# Mutations in a minibinder against a DUF3572 protein

A lone tryptophan lies in the first helix of the target, a DUF3572 domain-containing protein from Erythrobacteraceae, within a site that mixes aliphatic and polar side chains. An 84-residue minibinder faced this site with its first and third helices.

Target sequence: MALSWLLQDQRLADRFLGLTGLSPDSLREGIGTREVQSAVLEFLAGNEGDMVAAADALGLTPERIVKARDALSGRRYEV

Starting binder: SSEKKIIEKMAQGFKKMVKSEIKRLKKKKDDDDASDSDKKKLKKLEELLKEVEEFKKSIPSMPPEEAAEKLLNLQIDYLFILAN

Structure prediction before any mutation:
């Protein structure tokens, strides 16, 4: 649901697509893939204000967002 | 239930975003600055808004997973309209 949260705000949606280079078609084809999910979490983790707002809206903590990012992006470990 | 409340809130935010873009394009049209492409986008966005409103009415009767998937597809339809 983090992707839907950022897509309901025009400014966030524009930034996300601009930074990732995804087209709407690529985004639709990639829904549920680890690549798209990781891109969403990296986007949120890259801005503390957005991360806190997303966490509040989704009933999560910012720490859980960071942990989810690390789990998807690293696939192995992080030191 | 709490998942549906989150989905409902995001659907409301999305609806406001769609309405804001419709208003922007209507102003552009009123100022005689709208291209044929802008006018086609406006028509498509007005149809999308109707789908969003009907979707919101359907949320109480939908499984949360189905509602989340529908919202995301509507949001991507919006992005597709703006890109084309």
């Amino acid at each position: 649901m983090a992707l839907s949260w950022l897509l309901q705000d025009q400014r966030l949606a524009d930034r996300f697509l601009g930074l990732t280079g995804l087209s709407p078609d690529s985004l639709r084809e990639g829904i549920g893939t680890r690549e798209v999910q990781s891109a969403v979490l990296e986007f949120l983790a890259g801005n503390e204000g957005d991360m806190v707002a997303a966490a509040d809206a989704l009933g999560l903590t910012p720490e859980r967002i960071v942990k989810a990012r690390d789990a998807l992006s690293g696939r192995r470990y992080e030191v | 239930s709490s998942e549906k409340k989150i989905i409902e809130k995001m659907a409301q935010g999305f609806k406001k975003m769609v309405k804001s873009e419709i208003k922007r394009l209507k102003k552009k049209k009123d100022d005689d600055d709208a291209s044929d492409s802008d006018k086609k986008k406006l028509k498509k966005l007005e149809e999308l808004l109707k789908e969003v409103e009907e979707f919101k009415k359907s949320i109480p009767s939908m499984p949360p997973e189905e509602a989340a998937e529908k919202l995301l597809n509507l949001q991507i339809d919006y992005l597709f309209i703006l890109a084309n």

All structures and outcomes here were computed, and none was tested experimentally. Each variant was made from, and compared with, the working design, the best binder up to that point.

## E3Q

Binder E3, in helix 1, only grazed target M1. The E3Q variant was predicted to be neither the stronger nor the weaker binder and was set aside. Glutamine grazed M1 too, suggesting that the charge mattered little.

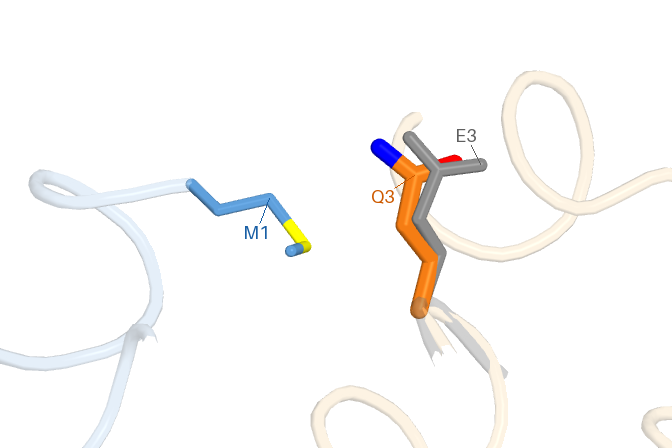
E3Q beside target M1, with the old side chain gray, the new one orange and the target blue. Only one of the repeated predictions is pictured each time, with dashes for its possible hydrogen bonds; a bond that most other predictions lack is treated as absent in the text.

## L72V and I76R

In helix 3, binder L72 rested against target L3 and I31, and binder I76 against target L27, R28 and I31. The predicted consequence of L72V with I76R was greatly weakened binding. No reliable pose emerged. A charge among hydrophobic residues and a shortened neighbour could each have contributed.

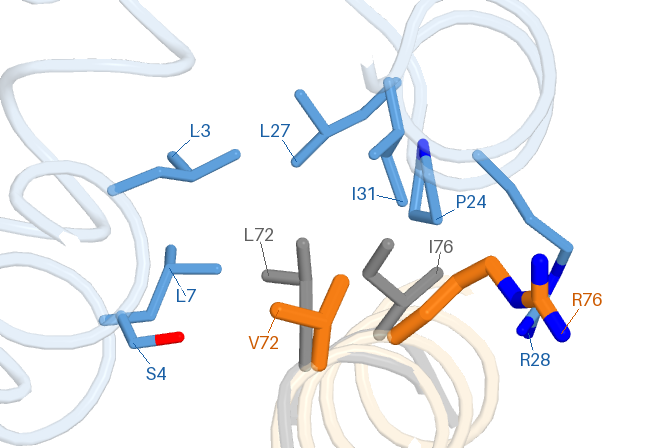
L72V and I76R laid onto the earlier pose, near target L3, L27, R28 and I31.

## Q75H

Binder Q75 hydrogen-bonded to both the backbone and side chain of target S4 and lay against target L7. Predicted binding after Q75H was far worse than that of the working design. The binder could not be placed confidently, perhaps because a rigid ring cannot reproduce the reach and bonding geometry of glutamine.

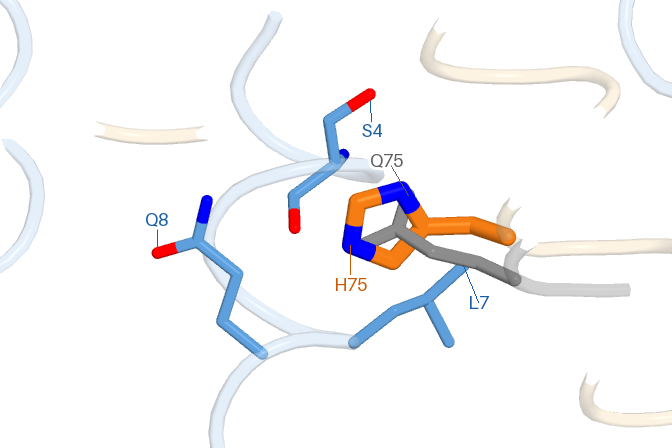
Q75H with target S4, L7 and Q8.

## A68D

Binder A68, in helix 3, had no lasting target contact. Modelled binding improved after A68D, and the mutation was kept. Aspartate touched target M1 and hydrogen-bonded to target S4, whose side chain lost its bond to binder Q75. Binder E3 also settled against M1, and binder L72 against S4. The carboxylate probably helped anchor the target's amino-terminal end.

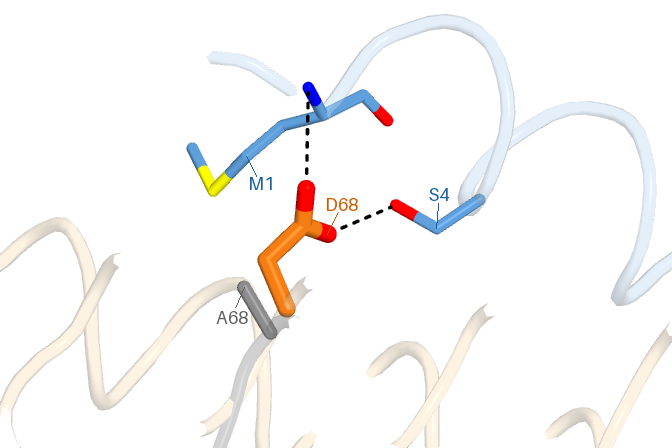
A68D with target M1 and S4.

## E3Q and M10I

Binder E3 now contacted target M1, while binder M10 lay across target M1, S4, W5 and Q8. The prediction placed E3Q with M10I far above the working design, and both were kept. Glutamine retained M1 and isoleucine retained S4, W5 and Q8, while binder F14 and Y78 lost interactions with target Q8 and Q10, respectively. The earlier neutrality of E3Q points tentatively to the stiffer, branched isoleucine, but the contacts do not explain the gain.

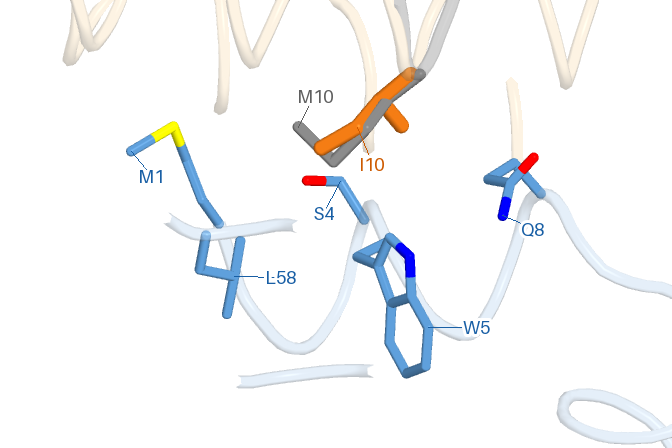
M10I with target M1, S4, W5 and Q8.

## E46K

Binder E46 sat in helix 2, away from the interface. The E46K variant was expected to bind neither more nor less strongly and was dropped. Lysine likewise made no steady contact, probably leaving the charge reversal too remote to matter.

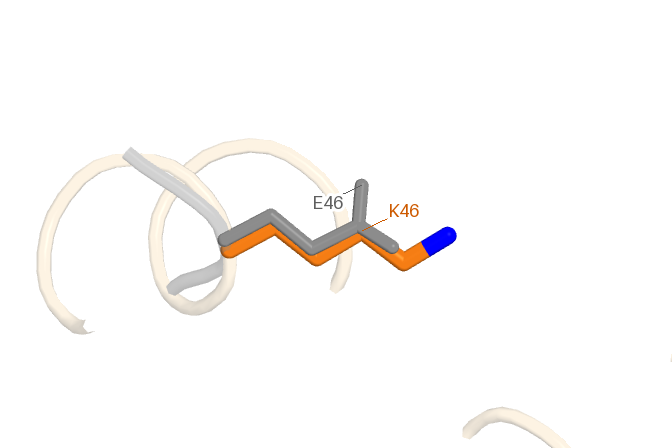
E46K, with no target residue close enough to draw.

## G13K and F14K

Binder G13 and F14, in helix 1, both brushed target Q8. The computed consequence of G13K with F14K was much weaker binding. Binder K13 pressed against Q8 and binder K14 skimmed target L7 and Q8, while binder Q3 and D68 each lost an interaction with target M1. Two adjacent long, charged side chains may have disturbed the seating of the helix.

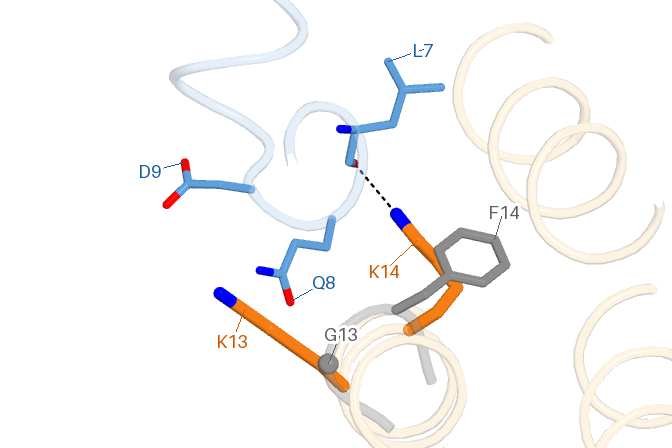
G13K and F14K with target L7, Q8 and D9.

## D68E and L79Q

Binder D68 hydrogen-bonded to target S4 and the M1 backbone, and binder L79 lay against target L17 and P24. Predicted binding after D68E with L79Q was worse than that of the working design. Glutamate held M1 but lost S4, while glutamine kept the leucine's partners and bonded to target Q10. Either the longer acid or the added polarity beside a hydrophobic patch could have been responsible.

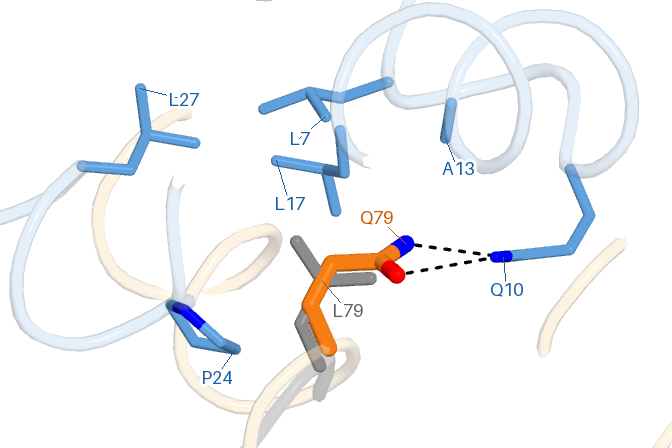
L79Q with target Q10, L17 and P24.

## I76R

Binder I76 nestled among target P24, L27, R28 and I31. Modelled binding fell sharply after I76R alone, and no dependable pose was found. This largely nonpolar patch probably could not accommodate a long cation, especially beside the target's own R28.

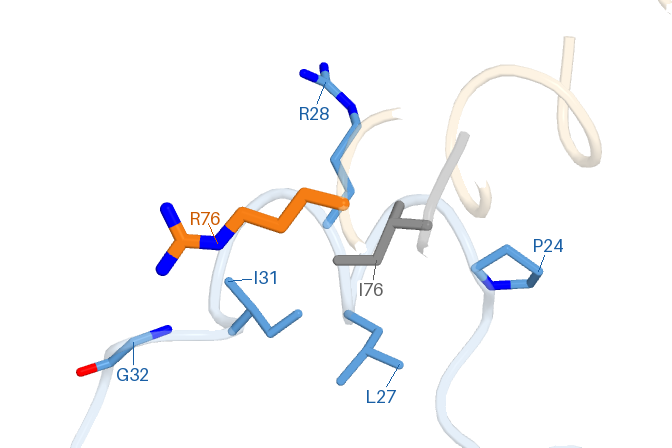
I76R with target P24, L27, R28 and I31.

## M17Q and I76K

Binder M17, in helix 1, contacted target Q8 and Q10, while binder I76 occupied the patch around target L27. The prediction placed M17Q with I76K far below the working design. The pose was again uncertain. The resemblance to I76R casts suspicion on the lysine, although M17Q was not tested separately.

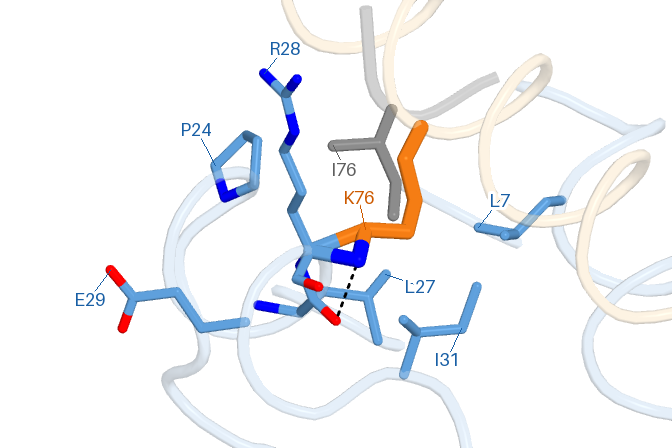
I76K with target P24, L27, R28 and I31.

## D68A

Binder D68 linked target M1 and S4 through hydrogen bonds. The D68A variant, a reversion, was predicted to be the weaker binder. Alanine lost both bonds and scarcely reached M1. Binder Q75 regained its bond to the S4 side chain, apparently without making up the loss, which supported an anchoring role for aspartate.

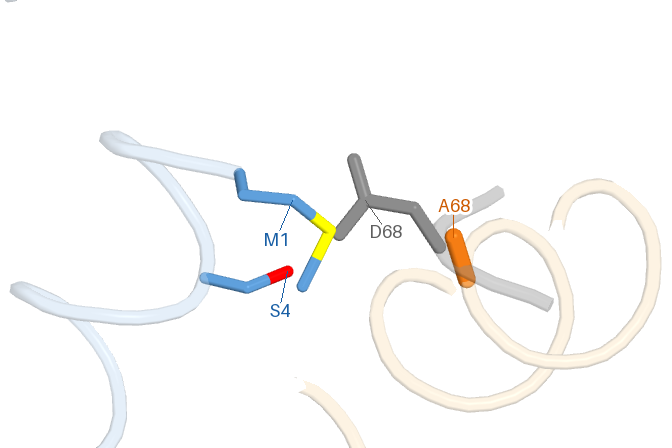
D68A with target M1 and S4.

## D77Y and L79Y

Binder D77 formed a salt bridge with target R28, and binder L79 touched target L17 and P24. The predicted consequence of D77Y with L79Y was preserved binding, and neither was adopted. The salt bridge vanished, as did the bond from binder N73 to R28. Binder Y79 instead met target L7 and A13 and hydrogen-bonded to the L7 backbone. Gains may have offset losses, or the bonds to R28 may have contributed little.

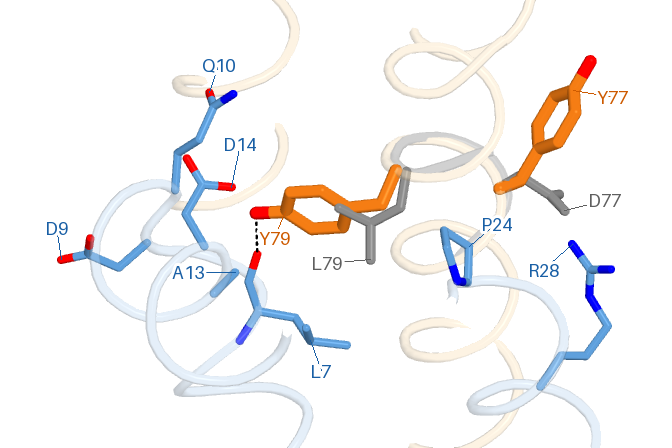
D77Y and L79Y with target L7, A13, P24 and R28.

## L79K

Binder L79 still lay against target L17 and P24. Computed binding after L79K was worse than that of the working design. Lysine kept both contacts and added a salt bridge to target D14, which presumably did not repay the cost of bringing a charge onto a nonpolar surface.

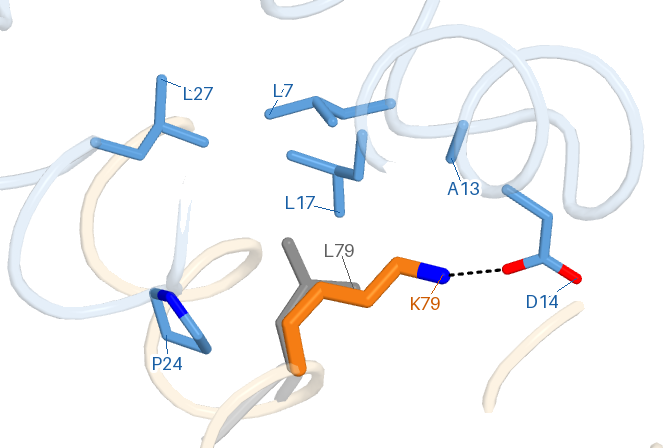
L79K with target D14, L17 and P24.

## K4L and F80S

Binder K4, in helix 1, had no stable target contact, and binder F80, in helix 3, leaned on target P24. Predicted binding improved after K4L with F80S, and both were kept. Leucine stayed off the interface, serine lightly touched target P24 and R28, and binder Y78 recovered its hydrogen bond to target Q10. Removing the ring may have let helix 3 settle, but neither mutation can be credited alone.

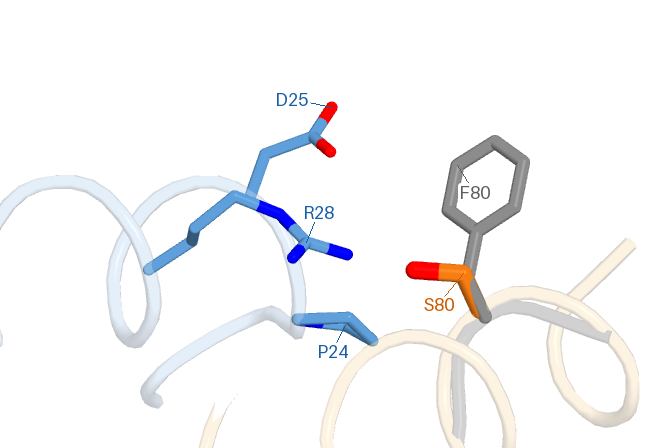
F80S with target P24, D25 and R28.

## K15Y

Binder K15, in helix 1, made no persistent contact with the target. The prediction placed K15Y level with the working design, which was retained. Tyrosine found no partner either, consistent with a position facing away from the site.

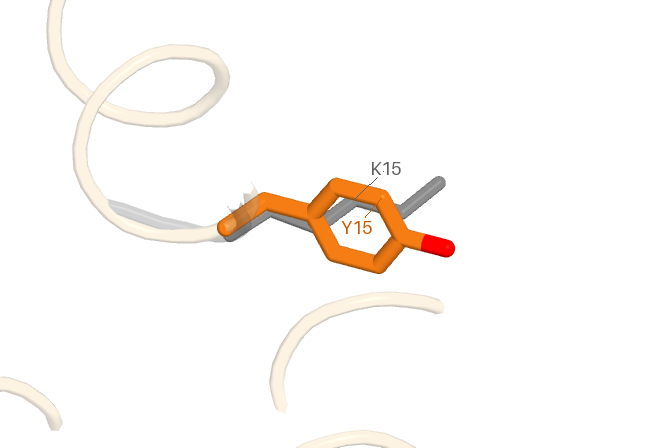
K15Y, with no target residue near enough to show.

## I10M and F14D

Binder I10 contacted target S4, W5 and Q8, and binder F14 also rested on Q8. The variant carrying I10M and F14D was predicted to be much the weaker binder. Both positions kept their partners, but binder M17 lost target D9 and binder L79 lost target L17. Restoring flexible methionine, exchanging a ring for a charge, or both may have loosened the fit.

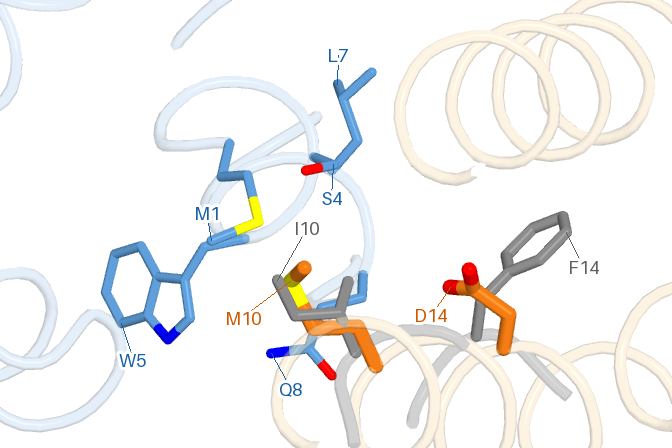
I10M and F14D with target S4, W5 and Q8.

## I7V and L72Q

Binder I7 touched target M1, and binder L72 touched target L3, S4 and I31. Modelled binding was essentially unchanged after I7V with L72Q, and the pair was not kept. Valine still reached M1 and glutamine lost only L3, suggesting some latitude at both positions.

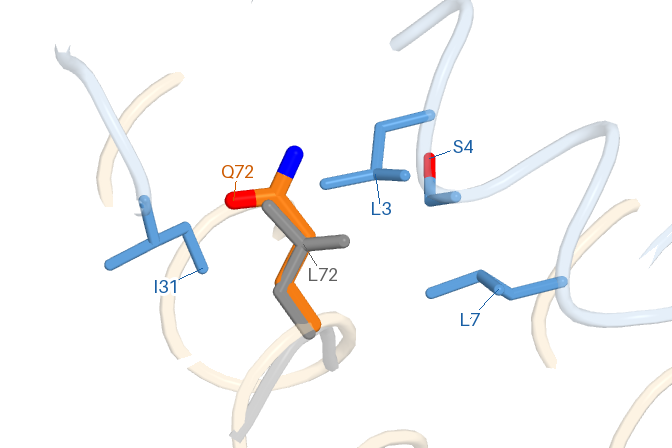
L72Q with target L3, S4 and I31.

## The final design: E3Q, K4L, M10I, A68D and F80S

The best design carried these five mutations, had a confidently modelled interface, and was predicted to bind far better than the starting binder.

Final binder: SSQLKIIEKIAQGFKKMVKSEIKRLKKKKDDDDASDSDKKKLKKLEELLKEVEEFKKSIPSMPPEEADEKLLNLQIDYLSILAN

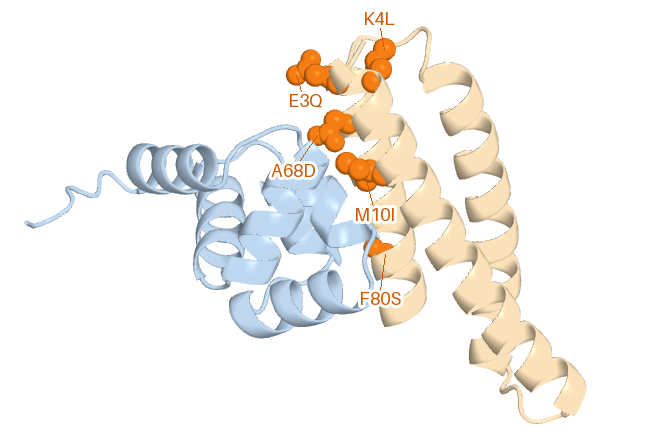
The final complex, with the target pale blue, the binder pale orange and the mutated side chains as orange spheres.

The predictions favor a binder that holds the target's amino-terminal end with two helices. On helix 3, they favor aspartate at 68, bonding to target M1 and S4, and glutamine at 75, bonding to the S4 backbone. On helix 1, they favor isoleucine at 10 against target W5 and phenylalanine at 14 near target Q8, although that evidence came from paired mutations.

Further along helix 3, they favor isoleucine at 76 against target L27 and I31, and a largely hydrophobic residue such as leucine at 79. A ring at binder position 80 and the salt bridge to target R28 each appeared dispensable in the combinations tried. The changes to avoid are positive charge at binder positions 76 or 79, histidine at 75, loss of the aspartate at 68 and, less certainly, charged residues at 13 and 14.